The target is human actin-related protein 3C.

Target sequence: ASWTSRQVGERTLTGIVIDSGDGVTHVIPVAEGYVIGSCIKHIPIAGRDITYFIQQLLREREVGIPPEQSLETAKAIKEKYCYICPDIVKEFAKYDVDPQKWIKQYTGINAINQKKFVIDVGYERFLGPEIFFHPEFANPDSMESISDVVDEVIQNCPIDVRRPLYKMEQIPLSYPQGHGFHPLSPPFH

Starting minibinder sequence: RRPRVVKVSIRDNLPEDVLEKLIEKAREHPGEIVVVRVRIGDLIYTFLVFNSGTRIHIIQLNVRRR

The two are predicted to dock like this:
Amino acid sequence: ASWTSRQVGERTLTGIVIDSGDGVTHVIPVAEGYVIGSCIKHIPIAGRDITYFIQQLLREREVGIPPEQSLETAKAIKEKYCYICPDIVKEFAKYDVDPQKWIKQYTGINAINQKKFVIDVGYERFLGPEIFFHPEFANPDSMESISDVVDEVIQNCPIDVRRPLYKMEQIPLSYPQGHGFHPLSPPFH
Amino acid sequence: RRPRVVKVSIRDNLPEDVLEKLIEKAREHPGEIVVVRVRIGDLIYTFLVFNSGTRIHIIQLNVRRR
């Protein structure tokens, strides 16, 4: 999948494109419709890593997921329910205050006994993708966050484009995409 | 009044003294997310600890061998 950010109301394409696949995420600076290829960087965190992290979070609290179906269940949950939030402290509060609105249920079928299993999906919805910003949650030998890499990309760009690119960096990411803001779009799928 | 511990995402039983330390850390840092690493034998556990004022969340984020 690929993601783009741009300023609202402008026709030029200036911003950071986050192009996330299963194994690697590219951070791509674009100025006035042109990719600045010499400044592209990548992050070795992508969709597969989010899936693995969700699998781990669910395994530690849910006993109803068949072990053989654990990874595929985590992938489905990631694709269906996960999102990027601006502040995980405030996000936890939403779930504590209004769990009926924020906690989702996933229903699957145990392939061995053909019985349904139902699990609640709570904080995994926002903690999963949070590893882009806090890779140490998933891996104690943590690497640069997506924010750090975006800063490095912009610093390596020509001076004339740095200010417009930093302007786009300050816009919060939105997940799922489509609300008319100028976000860095989340990497997903 | 002390907030309740309402959510622990741990499949294995932790030693009671480890759980008590995690709860104490949460009580020392109300309103803050604290990441705590605990060594138990050959394993290093990473926990997210968060005291919202009414609840203490203790979430195992990862575990790795030393």

All structures here are computed, and so are the effects on binding drawn from them; none has been tested by experiment.

The first substitution is Arg64Asn, in strand 4 of the binder, where the arginine rests against target Pro140. The Arg64Asn variant is predicted to keep about the affinity of the starting design. Asparagine only grazes the proline, while binder Arg11 picks up a salt bridge to target Glu62. The long side chain at position 64 seems dispensable, and the starting design remains the current lead.

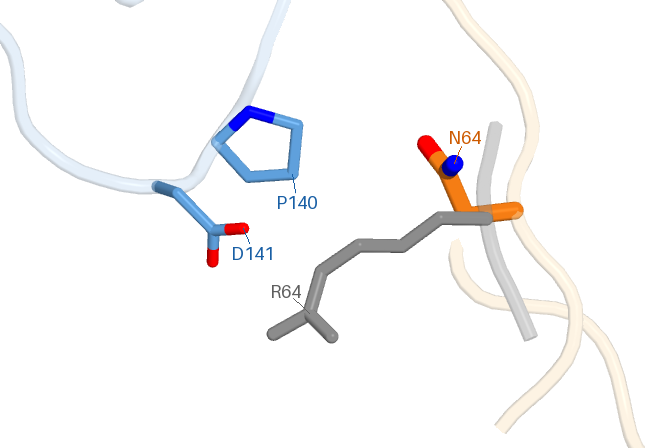
Arg64Asn beside target Pro140 and Asp141, with the old side chain in gray, the new one in orange and target residues in blue. These views use one predicted model apiece and draw its polar contacts as dashes; the text counts only contacts that most of the models share.

Lys7Tyr replaces a strand 1 lysine that has no lasting contact with the target. With Lys7Tyr, the binder is expected to grip the target about the same. The tyrosine lies against target Arg61 and Tyr123 and hydrogen bonds to both. These added contacts bring no clear benefit, perhaps because polar groups must give up bonds to water to form them, and the substitution is not kept.

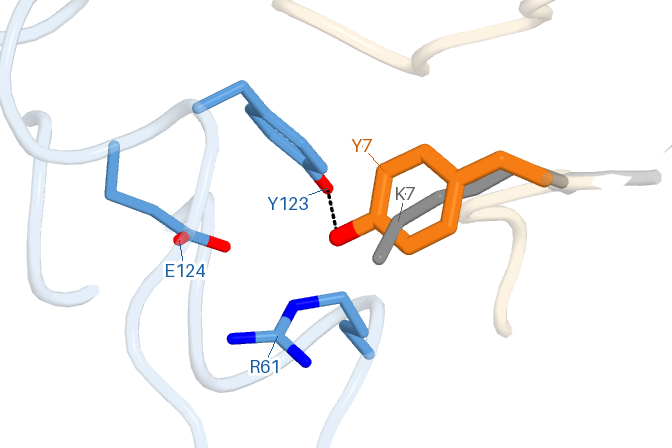
Lys7Tyr with target Arg61, Tyr123 and Glu124.

Ile33Leu alters a binder loop residue that sits on a hydrophobic patch of target Ile88, Val89 and Phe92. For the binder carrying Ile33Leu, the computed association is disfavored relative to the current lead. Leucine reaches the same residues, but binder Leu48 loses touch with target Phe137. Moving the branch point of the side chain may be enough to disturb the packing nearby, and Ile33 stays.

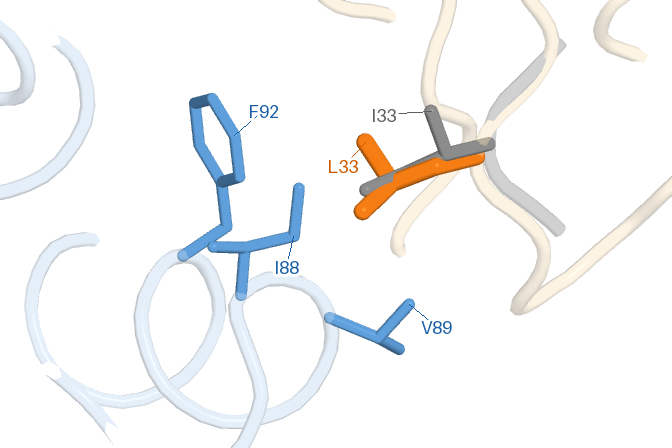
Ile33Leu with target Ile88, Val89 and Phe92.

Ile10Tyr falls in a binder loop, at a residue whose backbone hydrogen bonds to the backbone of target Glu60. The variant is predicted to roughly match the affinity of the current lead, and it is set aside. Tyrosine hardly meets Glu60, but neighboring binder Arg11 forms a salt bridge with that glutamate. The loop appears to trade one polar attachment for another.

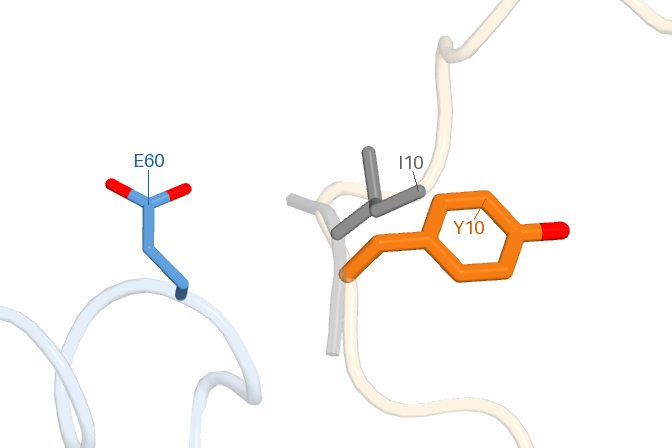
Ile10Tyr with target Glu60.

Ile23Val shortens a side chain in helix 1 of the binder that makes no stable contact with the target. With Ile23Val, the modelled grip is about the same. Valine likewise stays off the interface, which probably explains why losing a single carbon matters so little, despite some shifted contacts elsewhere. The current lead is unchanged.

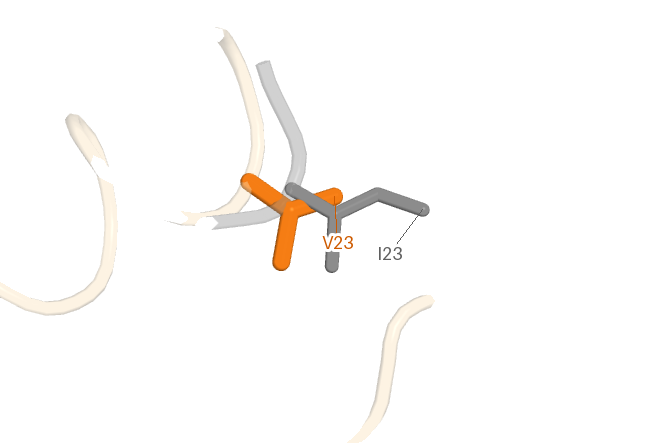
Ile23Val, with no target residue near enough to be drawn.

Arg11Gln+Asp12Ile changes adjacent binder loop residues. Arg11 leans on target Glu60 and bonds to it through the backbone, close to the like charge of target Arg59, while Asp12 has no regular partner. The predicted association is on par with the current lead, so neither substitution is kept. Gln11 hydrogen bonds to the backbone of target Leu57, and both new residues touch Glu60. Relief of charge repulsion may offset the lost bonds to Glu60.

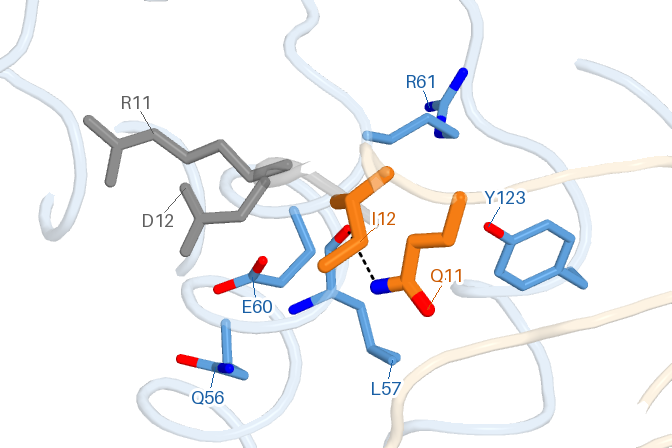
Arg11Gln+Asp12Ile, with the old binder laid onto the new pose, near target Leu57, Glu60 and Arg61.

Asn62Arg replaces a strand 4 asparagine that hydrogen bonds to the backbone of target Phe137 and touches target Ala138. The Asn62Arg variant is predicted to lose affinity and is dropped. Its modelled placement on the target is too uncertain for new contacts to be read. Disruption of the asparagine's hydrogen bond is one possible cause.

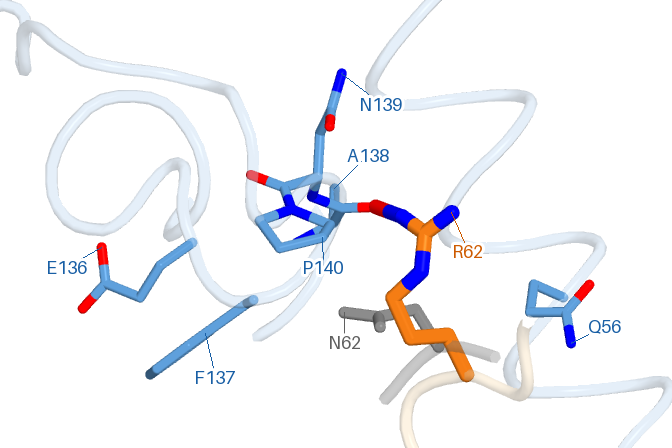
Asn62Arg with target Gln56 and the stretch from Glu136 to Pro140.

Asn62Val puts a small hydrophobic residue at the same site, in place of the amide that bonds to target Phe137. With Asn62Val, the binder is expected to grip the target worse. Valine touches target Gln56 and Ala138, but its side chain cannot hydrogen bond, and binder Ile33 and Ile59 part from target Phe92 and Tyr123, respectively. In this design Asn62 may help hold the strand in position, and it is retained.

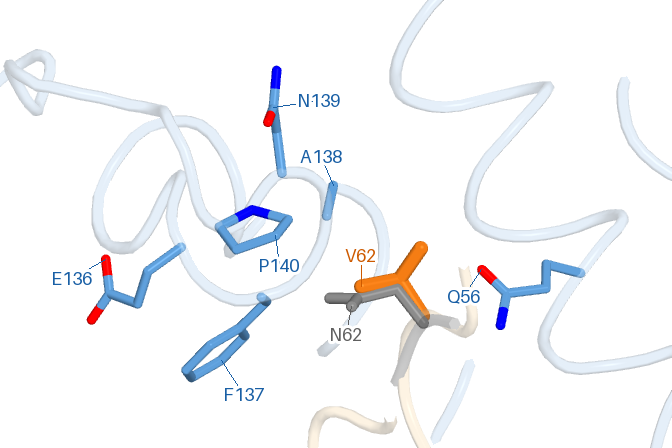
Asn62Val with target Gln56, Phe137, Ala138 and Pro140.

His57Asn+Val63Gln makes two changes in strand 4. Binder His57 lies against target Phe92 and hydrogen bonds to target Asp96, whereas binder Val63 has no persistent contact. For the binder carrying this pair, the computed association is strongly disfavored relative to the current lead, and the pair is discarded. No reliable bound arrangement emerges. Loss of the histidine's contacts is the natural suspect, although the two effects cannot be separated.

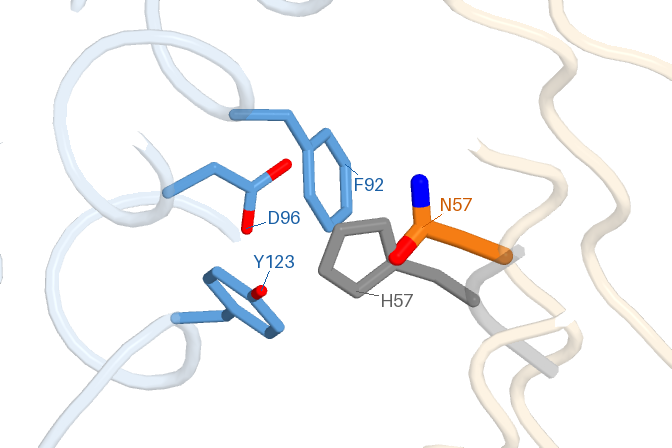
His57Asn with target Phe92, Asp96 and Tyr123.

Ser9Gln+Leu61Met alters a loop serine that hydrogen bonds to target Tyr123 and a strand 4 leucine seated against target Phe53 and Phe137. The variant is predicted to keep about the same affinity and is not adopted. Gln9 bonds to target Arg61 as well as Tyr123, and Met61 meets both phenylalanines. Losses elsewhere, including the hydrogen bond from binder Gln60 to target Glu60, may cancel any gain.

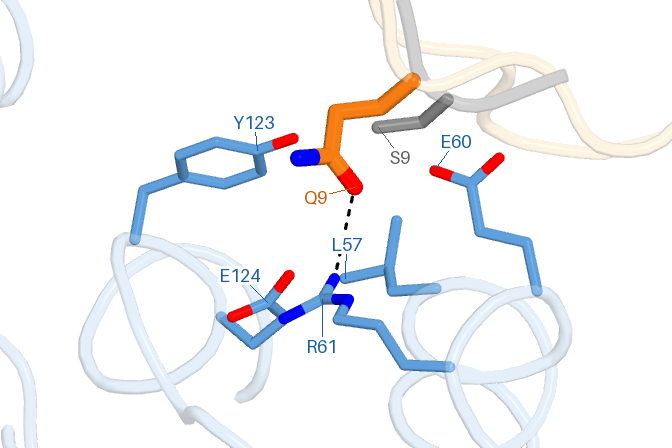
Ser9Gln with target Glu60, Arg61, Tyr123 and Glu124.

Phe50Leu replaces a strand 3 aromatic ring that touches Val89 and Phe92 on a target helix. With Phe50Leu, the binder is predicted to grip the target better. Leucine keeps only the Phe92 contact, but binder Ser52 now reaches target Phe92 and Ala93, and binder Ile33 shifts from target Val89 and Phe92 to Phe137. The smaller side chain probably lets the surrounding surface settle more comfortably. This variant becomes the current lead.

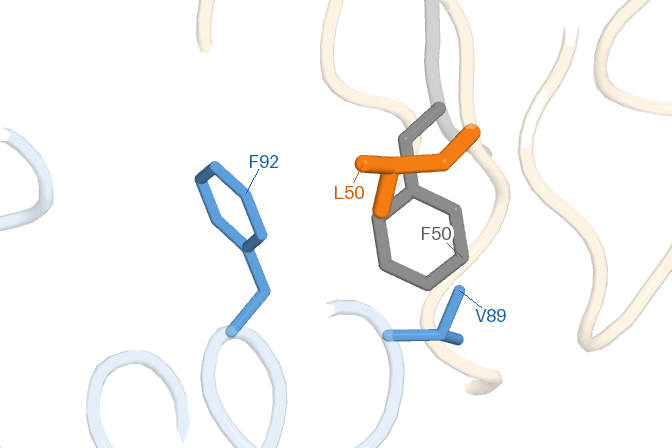
Phe50Leu with target Val89 and Phe92.

His29Tyr+Glu32Lys changes two binder loop residues: His29 has no sustained target contact, and Glu32 just brushes target Val89. The modelled association is on par with the current lead. Tyr29 stays clear of the target and Lys32 still only brushes Val89, so even a charge reversal seems to matter little at this edge. Neither is carried forward.

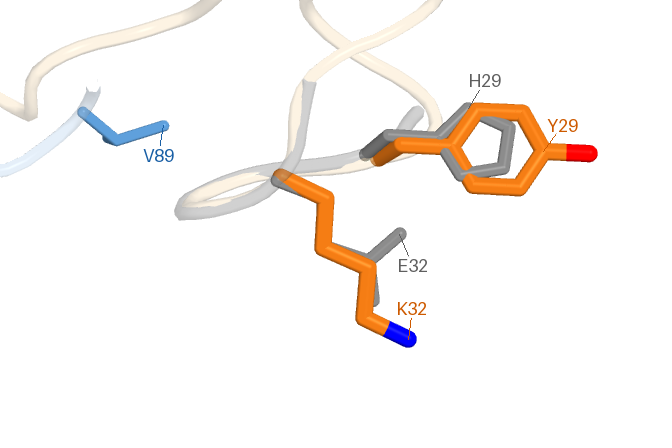
His29Tyr+Glu32Lys with target Val89.

His57Tyr+Leu61Ile returns to strand 4, where the histidine engages target Phe92 and Asp96 and the leucine meets target Phe53 and Phe137. The variant is expected to lose affinity, leaving the current lead in place. Tyr57 keeps the histidine's partners and bonds to the backbone of target Ala93, but binder Ser52 loses its packing there. Ile61 keeps Phe53 and exchanges Phe137 for target Leu57 and a backbone hydrogen bond to target Gln56. Either crowding by tyrosine or the departure from Phe137 could be responsible.

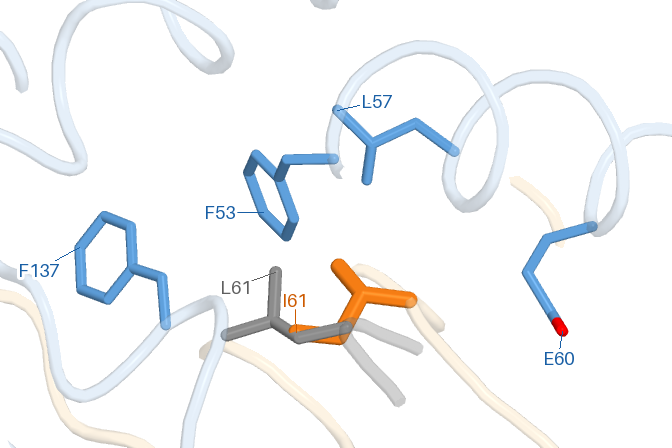
Leu61Ile with target Phe53, Leu57, Glu60 and Phe137.

Leu50Tyr+His57Leu replaces two binder residues that touch target Phe92, the histidine also bonding to target Asp96. With this pair, the computed grip is worse, and it is not kept. Both new residues contact Phe92, Tyr50 takes over the bond to Asp96, and Leu57 reaches target Tyr123. However, binder Ile33 and Leu48 lose target Phe137 and Leu127, respectively. A ring at position 50 may undo the fit that leucine allows, though removing the histidine could also contribute.

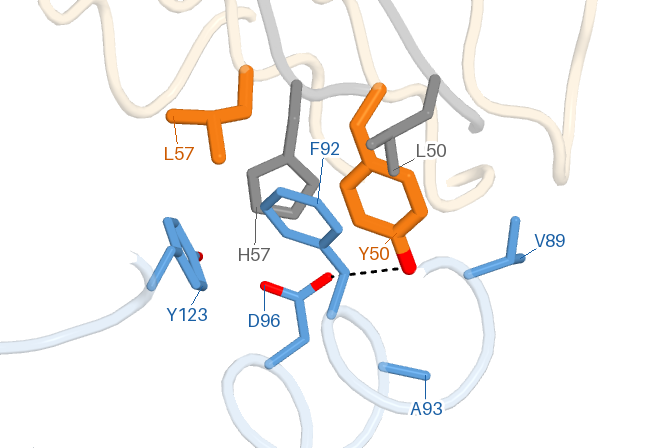
Leu50Tyr+His57Leu with target Phe92, Asp96 and Tyr123.

Gln60Pro replaces a strand 4 glutamine that touches target Glu60 and hydrogen bonds to it. For the binder carrying Gln60Pro, the predicted association is favored over the current lead. Proline stays against Glu60 without the hydrogen bond, binder Val63 joins it there, and binder Arg11 gains contact with target Arg61. Proline often disrupts strands, but here its ring may fix the backbone in a shape that suits the target. The current lead now carries Phe50Leu+Gln60Pro.

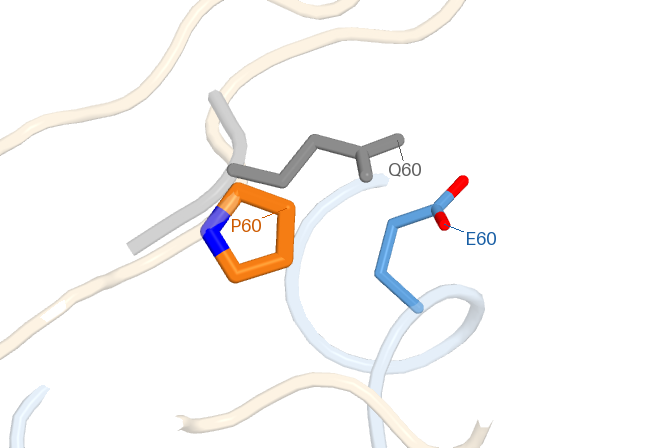
Gln60Pro with target Glu60.

Ser9Leu changes the binder loop serine, which now rests on target Tyr123 without a hydrogen bond. The Ser9Leu variant is predicted to lose affinity, so serine stays. Leucine leaves Tyr123 and only skims target Glu60 and Arg61, while binder Arg11 loses its backbone pairing with Glu60. Since glutamine is tolerated here in an earlier pair, the trouble may be leucine's branched, nonpolar character more than its size.

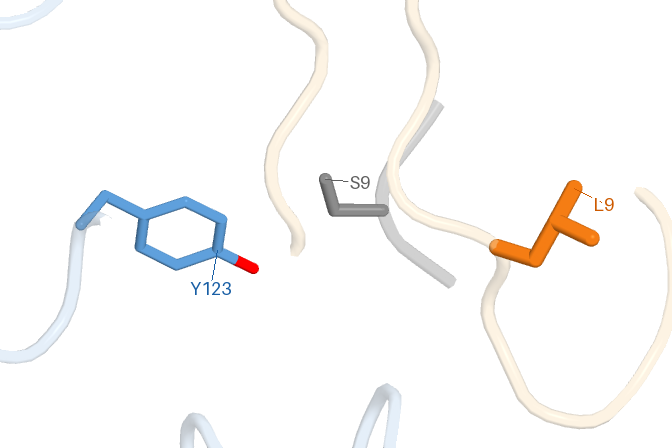
Ser9Leu with target Tyr123.

Ile10Ser+Thr54Ile alters two binder loops, where Ile10 now scarcely reaches target Glu60 and Thr54 touches target Asp96. With this pair, the binder is expected to grip the target slightly better. Ser10 remains marginal, whereas Ile54 spreads across target Ala93, Asp96 and Val97. Broader nonpolar coverage of that helix is a plausible reason, although neither substitution is tested alone. Both join the current lead.

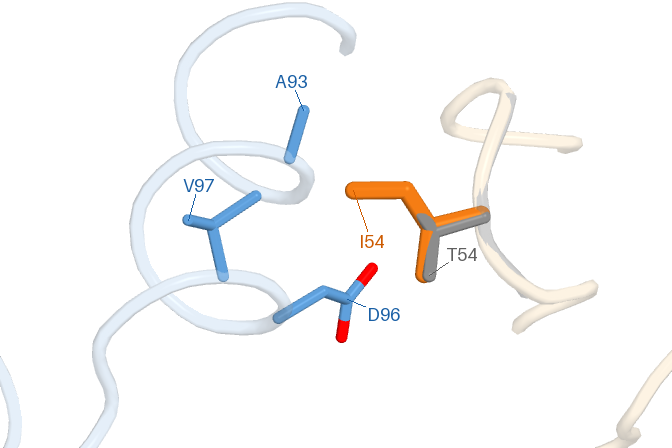
Thr54Ile with target Ala93, Asp96 and Val97.

Arg11Gln+Lys21Arg combines a loop change with one in helix 1. Binder Arg11 hydrogen bonds to the backbones of target Arg59 and Glu60 and lies along Glu60 and Arg61; binder Lys21 is off the interface. The computed association is disfavored relative to the current lead, which stands. Gln11 keeps the Arg59 bond and still touches Glu60, but loses the backbone pairing and Arg61, while Arg21 finds no partner. Those losses may explain the result; the earlier Arg11Gln variant has no Arg61 contact to lose and has Ile12 as possible compensation.

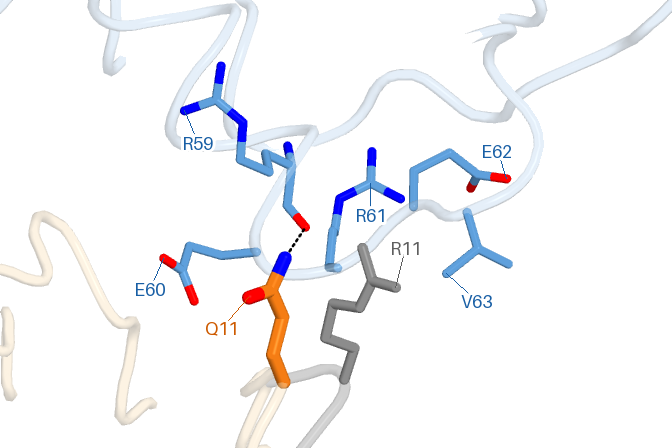
Arg11Gln with the target stretch from Arg59 to Val63.

Asn62Arg is now made in the current lead, where the asparagine only lightly touches target Gln56. The variant is predicted to keep about the same affinity and is not adopted. Arginine hydrogen bonds to the backbones of target Phe137 and Ala138 and lies on target Pro140. The same substitution is unfavorable in the starting design, perhaps because the asparagine has a hydrogen bond to lose there. The effect of a substitution can thus depend on the rest of the binder.

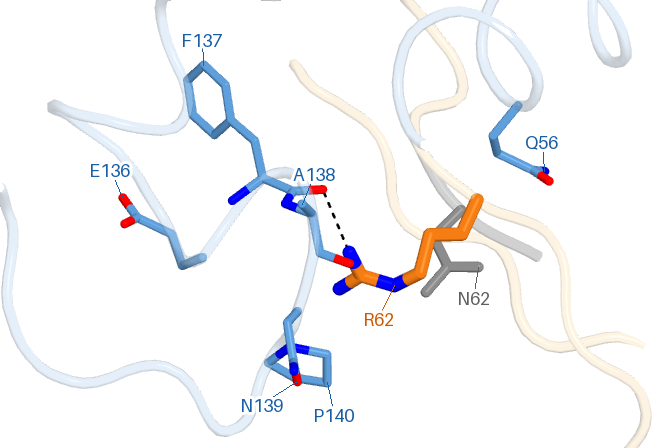
Asn62Arg with target Gln56, Phe137, Ala138 and Pro140.

The best design overall carries Ile10Ser+Phe50Leu+Thr54Ile+Gln60Pro. It is predicted to bind far better than the starting design, and its interface is modelled with confidence.

Final sequence: RRPRVVKVSSRDNLPEDVLEKLIEKAREHPGEIVVVRVRIGDLIYTFLVLNSGIRIHIIPLNVRRR

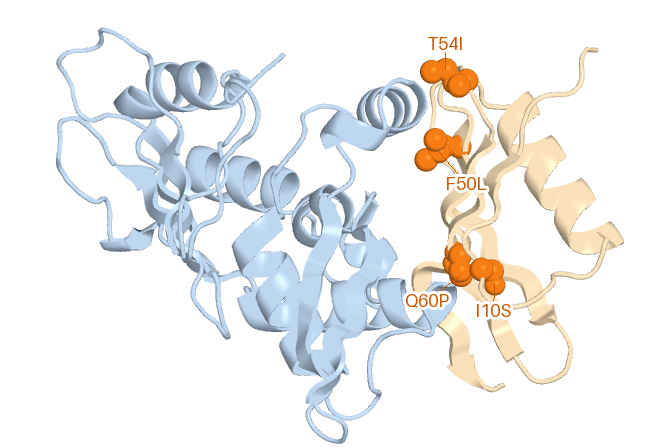
The whole final complex, with the target in pale blue, the binder in pale orange and the side chains that differ from the start as orange spheres.

For this target, the predictions favor a binder that covers the exposed aromatic residues with medium-sized aliphatic side chains. Binder Ile33, Val35, Leu48 and Leu61 gather around target Phe137, with Leu61 also reaching target Phe53, while binder Leu50 and Ile59 cover target Phe92. Shape appears to count for more than bulk: leucine is preferred to phenylalanine at position 50, and isoleucine to leucine at position 33.

Around that core, the favored design meets target Asp96 with the polar side chains of binder Ser52, Arg55 and His57, and places hydrophobic Ile54 on the same helix. At target Glu60, it uses a rigid proline at binder position 60 and a backbone hydrogen bond from binder Arg11, with a small polar residue at position 9 beside target Tyr123.

The predictions argue against leucine at binder position 9 and against replacing Asn62 where it bonds to the target backbone. They also urge caution at His57, since every variant that replaces it fares worse, though always alongside a second substitution. Extra hydrogen bonds at the rim and changes away from the interface offer little expected affinity; the gains appear to come from a better fit along the surface already in contact.